Researcher: The target is a putative tropinone reductase from Oryza.

Target sequence: MNQVTRNLASEWARDGVRVNCVAPGYIKTPLLADYVASEIFEESDYSRIPLGRVGDPEEISSLVAFLCMPAASYITGQVICVDGGSILS

Starting minibinder: PPKFKNVKPPDQPIEDGKVVITLPNGKKITLDLDKPPSKEDSEELAQYRLLIKVKGNRVLSLAIEL

Co-folded model of the target and the binder:
């Protein structure tokens, strides 16, 4: 996915198209609630998240909205993990 | 996957600060860029890895579940 994002951003930049990717980590959604109820999500999962918590859905959707705005006009080719630092582990 | 490399997504213009995003499950979400996204829309967006394509004030979004 990271290389696809970079390749598309580079290829389409001459057409004025920005291409970015938002990659959620563990987010407090109905799907995650099902995992918690089934005990798939455990305390060991917290230790893998540097911020020590799952994210809120708004923490994802707000970034998506921002990347669509003119304020983000110099941002292209980026894969932004919104995961509380989980990818660092 | 690479299968999206040469595919032009549907043209989804921004009108009155609103963006339409089509999710992989076919659901369409309208984001009002002047307001915080709703809880329901936020929960839907958070389930996907999203590849977001923007040209000027037009969003050519492509949602990808991984």
């Amino acid at each position: 996915m990271n290389q696809v994002t970079r390749n598309l951003a580079s290829e389409w930049a001459r057409d004025g198209v920005r291409v970015n990717c938002v990659a959620p980590g563990y987010i407090k959604t109905p799907l995650l609630a099902d995992y918690v109820a089934s005990e798939i999500f455990e305390e060991s999962d917290y230790s893998r998240i540097p911020l020590g918590r799952v994210g809120d859905p708004e923490e994802i959707s707000s970034l998506v909205a921002f990347l669509c705005m003119p304020a983000a006009s110099y941002i292209t080719g980026q894969v932004i993990c919104v995961d509380g630092g989980s990818i660092l582990s | 996957p690479p299968k999206f490399k040469n595919v032009k997504p549907p043209d989804q213009p921004i009108e009155d600060g609103k963006v339409v995003i089509t999710l992989p499950n076919g659901k369409k979400i309208t984001l009002d860029l002047d307001k915080p996204p709703s809880k329901e829309d936020s929960e839907e967006l958070a389930q996907y890895r999203l590849l977001i394509k923007v040209k000027g004030n037009r969003v050519l979004s492509l949602a990808i579940e991984l």

Modeller: Every structure and outcome here is a computed prediction, with no experiment to confirm it.

Researcher: Does the binder mutant Lys5Tyr/Val54Ser send binding up, down or leave it flat?

Modeller: Down, in the prediction, so the starting design remains the current lead. Ser54 keeps the binder strand's backbone hydrogen bond to target Arg18 but loses valine's packing against Arg18 and Cys68. That probably explains the decline, since loop position 5 has no steady target contact either way.

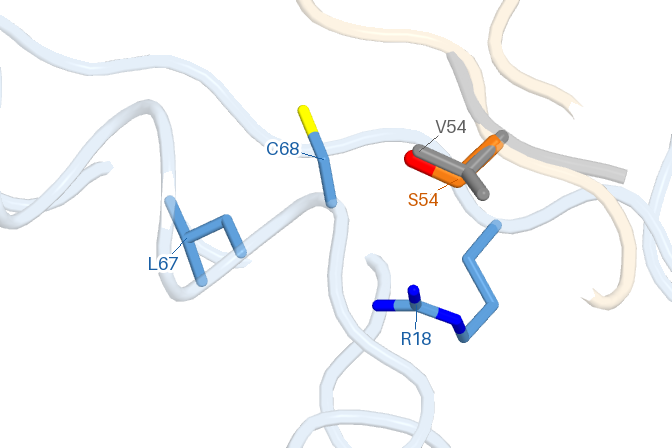
Val54Ser, with the old side chain gray, the new one orange, and target Arg18, Leu67 and Cys68 blue. The close-ups each come from a single predicted structure, whose polar contacts are dashed; the text follows the consensus of the predictions, so the two can differ.

Researcher: What consequence does Leu50Phe/Lys53Phe have?

Modeller: Predicted binding becomes stronger, and both changes carry forward. Lys53 lies against target Trp12 and Val19, whereas Phe53 meets Leu8, Val17 and Val19, a nonpolar patch that plausibly suits a ring. Phe50 keeps the backbone bond to target Val22 but loses contact with Val64. Among other gains, binder Lys55 bonds to the backbone of target Asp15. Neither change can be credited alone.

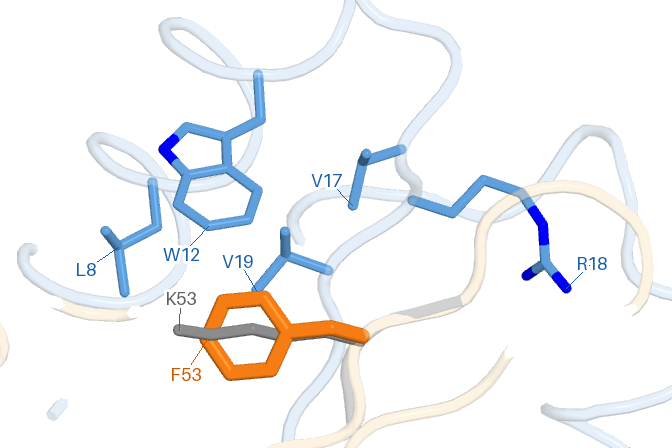
Lys53Phe beside target Leu8, Trp12, Val17 and Val19.

Researcher: Would Val7Ile/Ala46Asp make binding worse or better?

Modeller: Much worse, as modelled. Ala46, on the binder's helix, nestles against target Ile27, Pro57 and Ile60, while aspartate retains only Ile27. A charge is probably costly in that nonpolar spot, and the closer contact of binder Ile7 with target Trp12 does not compensate.

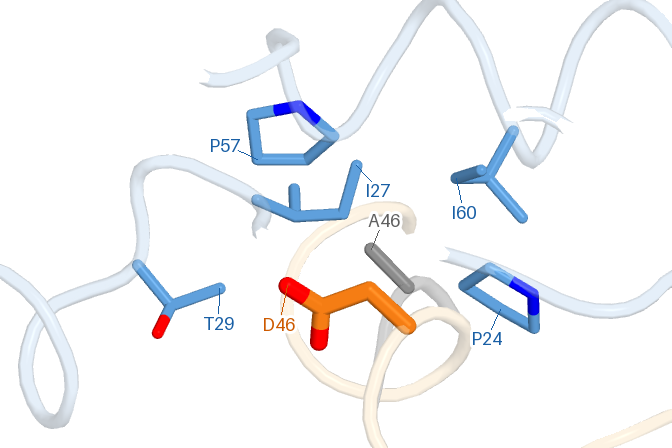
Ala46Asp beside target Ile27, Pro57 and Ile60.

Researcher: Is binding lost, kept or gained with Ala46Trp/Phe50Leu?

Modeller: Predicted binding declines sharply. Trp46 leaves target Ile27 and reaches Ser61 and Val64, while binder Leu31 and Leu33 both lose target Ala65. The bulky ring may wedge the surfaces apart. Leu50 keeps the backbone bond to target Val22, though this reversion could also contribute.

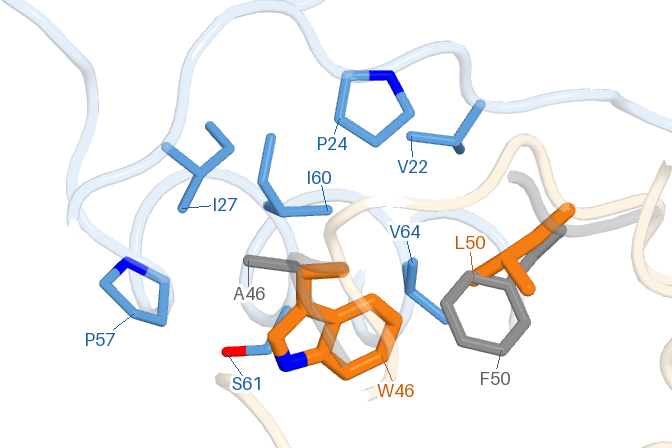
Ala46Trp/Phe50Leu beside target Val22, Ile27, Ile60 and Val64.

Researcher: What is the verdict on Glu43Asp/Ile52Thr: tighter, looser or the same?

Modeller: Looser, by prediction. The shorter Asp43 still touches target Pro30 but no longer Pro57. Thr52 trades isoleucine's packing against target Val64 and Leu67 for an extra hydrogen bond to the backbone of Asn20. Either change could be responsible.

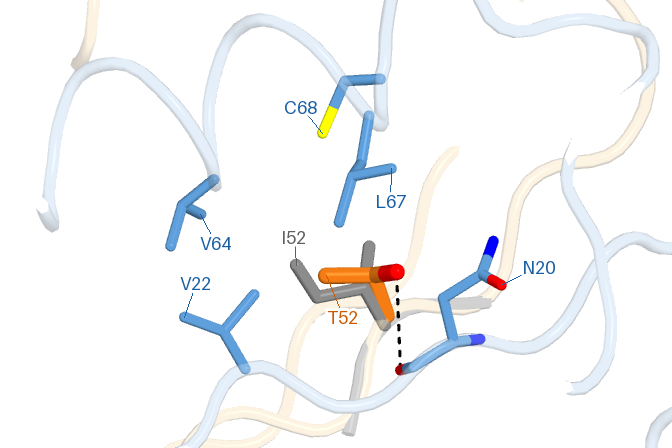
Ile52Thr beside target Asn20, Val64 and Leu67.

Researcher: Up, down or flat for Lys8Ser/Arg49Met/Ile52Asn?

Modeller: Predicted binding goes up, and this becomes the current lead. Asn52 gives up packing against target Val64 and Leu67 but hydrogen-bonds to the backbone of Val64, while staying paired with Asn20. Met49 covers target Met1, Cys21 and Ala23 as arginine does, and may suit them better for being uncharged. Ser8 drops a marginal contact with target Trp12. The individual contributions are unresolved.

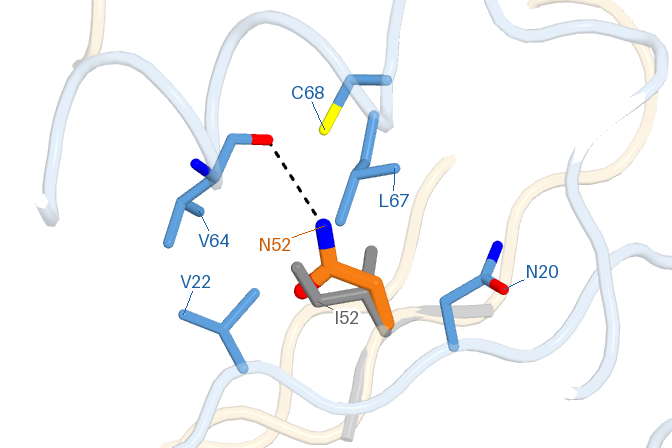
Ile52Asn beside target Asn20, Val64 and Leu67.

Researcher: What does Leu31Ile/Phe53Ile do to binding?

Modeller: It is predicted to weaken. Ile31 only grazes target Ala65, where leucine sits snugly, and Ile53 keeps target Trp12 and Val19 but misses Leu8 and Val17. Both replacements remain hydrophobic, so shape and reach are the likely issue, at either site.

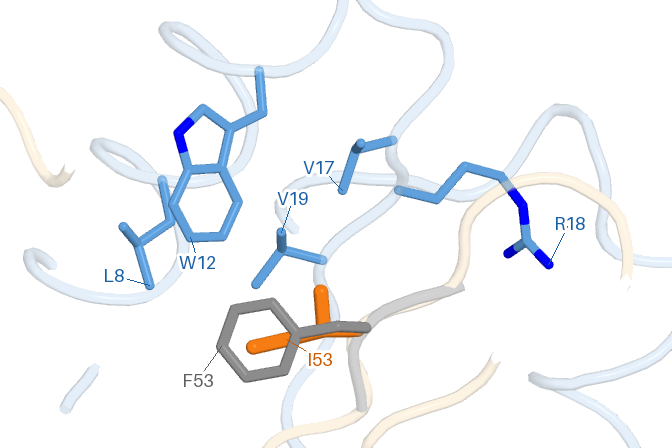
Phe53Ile beside target Leu8, Trp12, Val17 and Val19.

Researcher: Would the binder be worse or better with Ser42Asp/Leu66Val?

Modeller: Far worse in predicted binding. Asp42 preserves serine's hydrogen bond to target Ser61 but brings a negative charge close to target Glu58, which probably repels it. At the binder's tail, the shorter Val66 also loses leucine's contact with target Pro24.

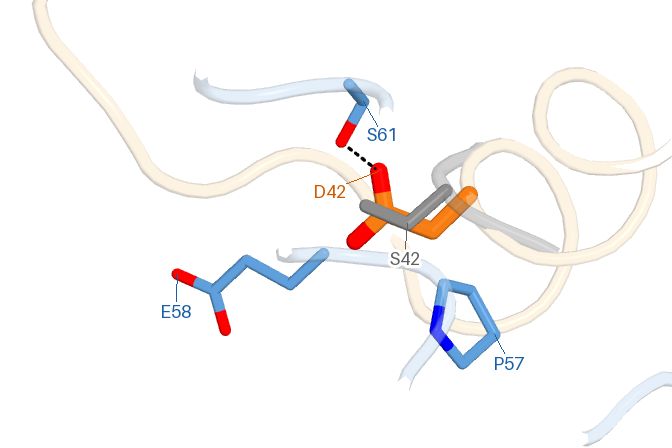
Ser42Asp beside target Pro57, Glu58 and Ser61.

Researcher: Is binding gained, preserved or lost with Leu33Val/Lys39Gln/Phe50His?

Modeller: It declines in the prediction. Binder Leu33 spans target Ala65, Cys68 and Met69, whereas valine reaches only Met69. His50 retains the contacts with target Val22 and Val64, though with a more polar ring, and position 39 stays peripheral. The reduced loop packing is one plausible cause.

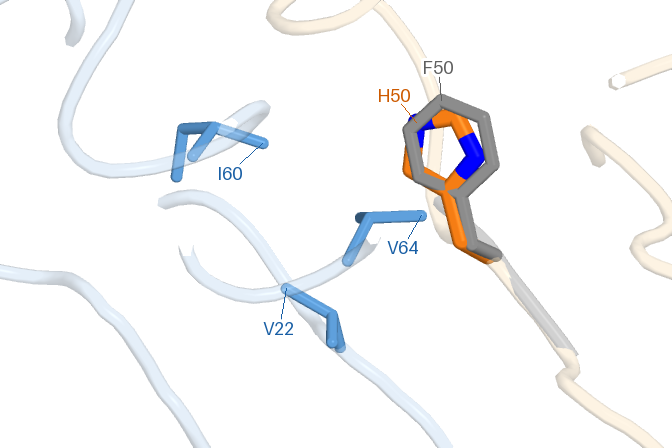
Phe50His beside target Val22, Ile60 and Val64.

Researcher: Tighter, looser or the same with Pro2Lys/Phe50Leu/Leu51Arg?

Modeller: Much looser, as computed. The mutant has no reliable placement on the target, so its contacts cannot be read. In the current lead, Leu51 rests on target Val19 and Cys21, Phe50 rests on target Val64, and Pro2 makes no steady contact. Forcing arginine's charge into that nonpolar strand interface is a reasonable suspect.

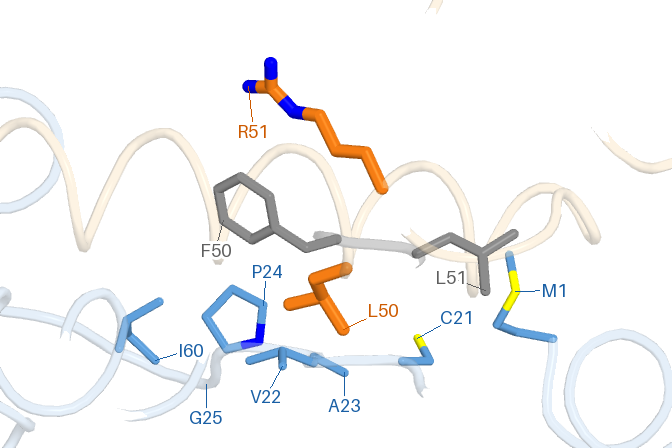
Phe50Leu/Leu51Arg laid onto the current lead's pose, beside target Cys21, Val22 and Ile60.

Researcher: Does Asn6Asp/Ser61Val move binding up, down or neither?

Modeller: Up, in the prediction, and both changes join the current lead. Binder Ser61 brushes target Val64, and valine brushes Cys68 as well, perhaps suiting that nonpolar surface better. Position 6 has no steady contact before or after. Elsewhere, binder Gln47 gains target Thr29 and binder Phe53 loses target Val17. These small differences do not clearly explain the gain.

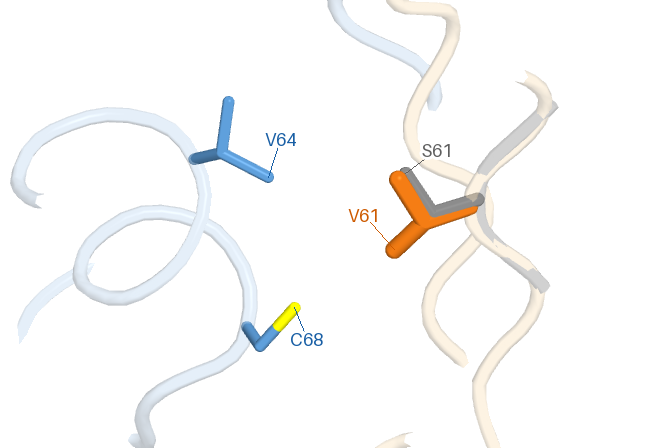
Binder Ser61Val beside target Val64 and Cys68.

Researcher: What follows from Pro37Val/Ser42Asn?

Modeller: Modelled binding becomes much weaker. In the current lead, Pro37 leans on target Ser61, while Ser42 hydrogen-bonds to it and fits against target Pro57 and Glu58. In the mutant, the binder shifts and neither position holds a steady contact, suggesting that one or both original residues help seat the helix.

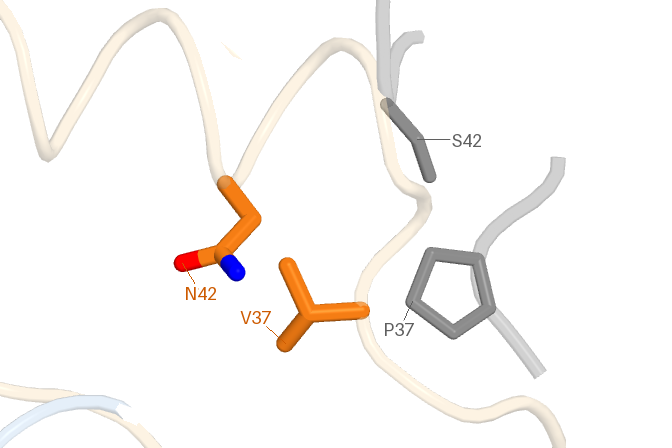
Pro37Val/Ser42Asn with the old binder laid onto the new pose, and no target residue near enough to draw.

Researcher: Would Phe53Ile/Ala63Val bind worse or better?

Modeller: Much worse, by prediction. Ile53 loses target Leu8, and nearby binder Lys55 loses its hold on target Asp15 and Gly16. Position 63 has no steady target contact with either side chain, so the contacts leave the size of the drop unexplained.

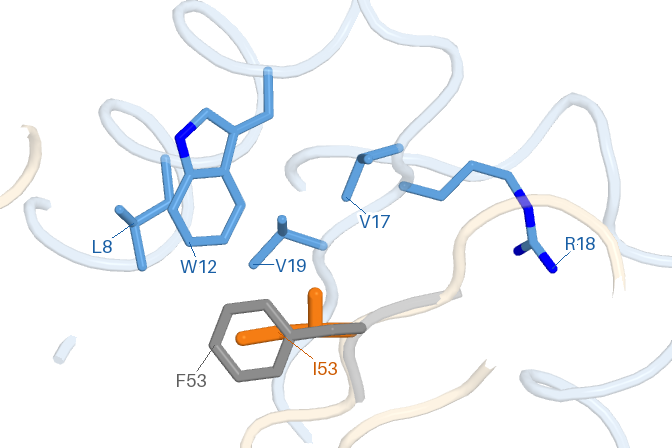
Phe53Ile beside target Leu8, Trp12 and Val19.

Researcher: Is binding lost, kept or gained with Phe53Ile/Asn57Asp?

Modeller: Predicted binding is roughly preserved, and the current lead stays. The same contacts with target Leu8, Asp15 and Gly16 disappear, while binder loop position 57 makes no steady contact either way. Isoleucine at 53 can evidently be tolerated, so the earlier declines may depend on the accompanying changes.

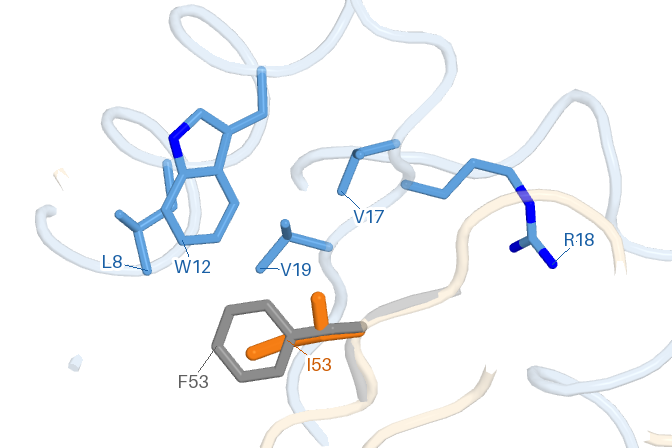
Phe53Ile with target Leu8, Trp12, Val17 and Val19.

Researcher: What is the verdict on Pro2Tyr/Ile64Tyr?

Modeller: About the same predicted binding, so neither change is kept. Tyr64 settles against target Met1, which isoleucine only skims, and position 2 still has no steady partner. More contact at this spot seems to add little.

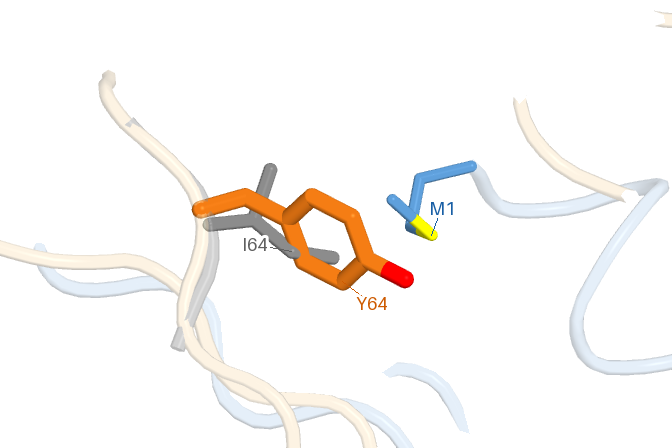
Binder Ile64Tyr beside target Met1.

Researcher: Up, down or flat with Lys39Gln/Phe53Ile?

Modeller: Essentially flat, as modelled, leaving the current lead in place. Position 39 hardly reaches target Glu58 as either lysine or glutamine, so its charge appears to matter little. Ile53 again loses target Leu8 but keeps Trp12 and Val19, which may be enough.

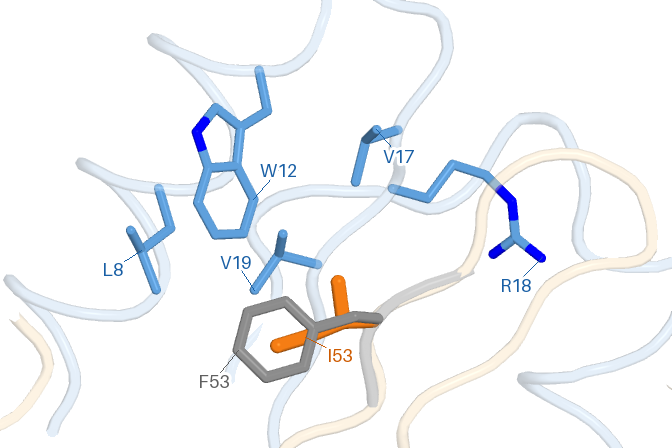
Phe53Ile near target Leu8, Trp12 and Val19.

Researcher: What consequence does Met49Phe/Phe50Tyr have?

Modeller: Binding is expected to weaken. Phe49 keeps target Ala23 but exchanges Met1 and Cys21 for Pro24, which binder Leu66 stops touching. Tyr50 keeps target Val22 and Val64 but loses Ile60, which Phe50 reaches in the current lead. Flexible methionine may fit better than a rigid ring, and tyrosine's hydroxyl may suit its nonpolar surroundings poorly.

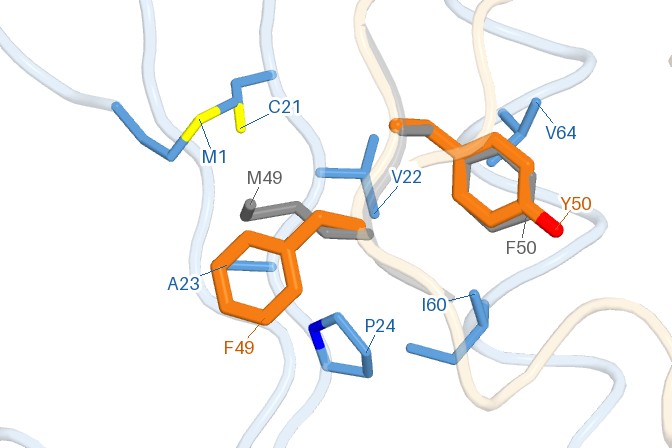
Met49Phe/Phe50Tyr beside target Met1, Cys21, Pro24, Ile60 and Val64.

Researcher: Which design comes out best overall?

Modeller: The one carrying Asn6Asp/Lys8Ser/Arg49Met/Leu50Phe/Ile52Asn/Lys53Phe/Ser61Val. Its predicted binding is far better than the starting design's, and its interface is modelled with confidence.

Final sequence: PPKFKDVSPPDQPIEDGKVVITLPNGKKITLDLDKPPSKEDSEELAQYMFLNFVKGNRVLVLAIEL

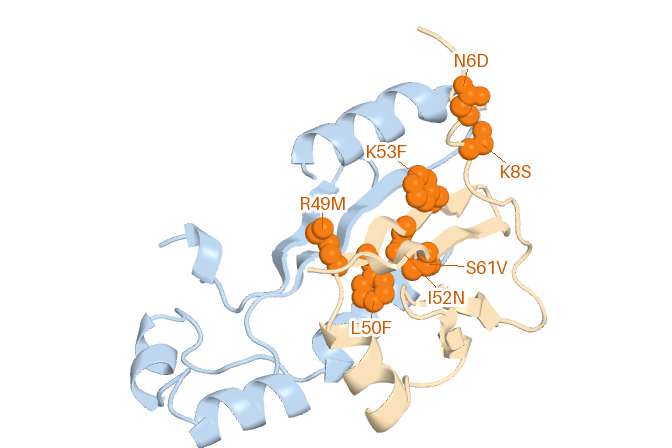
The whole final complex, with the target pale blue, the binder pale orange and the side chains that differ from the start as orange spheres.

Researcher: What does this target want from a binder?

Modeller: The predictions favor a strand whose positions 50, 52 and 54 pair, backbone to backbone, with target Val22, Asn20 and Arg18. Its side chains are mostly nonpolar: methionine at 49, phenylalanine at 50, leucine at 51, valine at 54, and phenylalanine at 53, where isoleucine is sometimes tolerated. Position 52 can be polar, as an asparagine that reaches the backbone of target Val64.

On the binder's helix they favor small residues, with Ala46 against target Ile27, Pro57 and Ile60, and Ser42 bonded to target Ser61. Binder Pro37, Leu31 and Leu33 extend the packing along that same target helix.

They disfavor charge at binder positions 46 and 51, an acid at 42 near target Glu58, bulky rings at 46 and 49, and side chains that give up packing at 33 or 54. Every mutant combines changes, so these preferences for single positions remain inferences.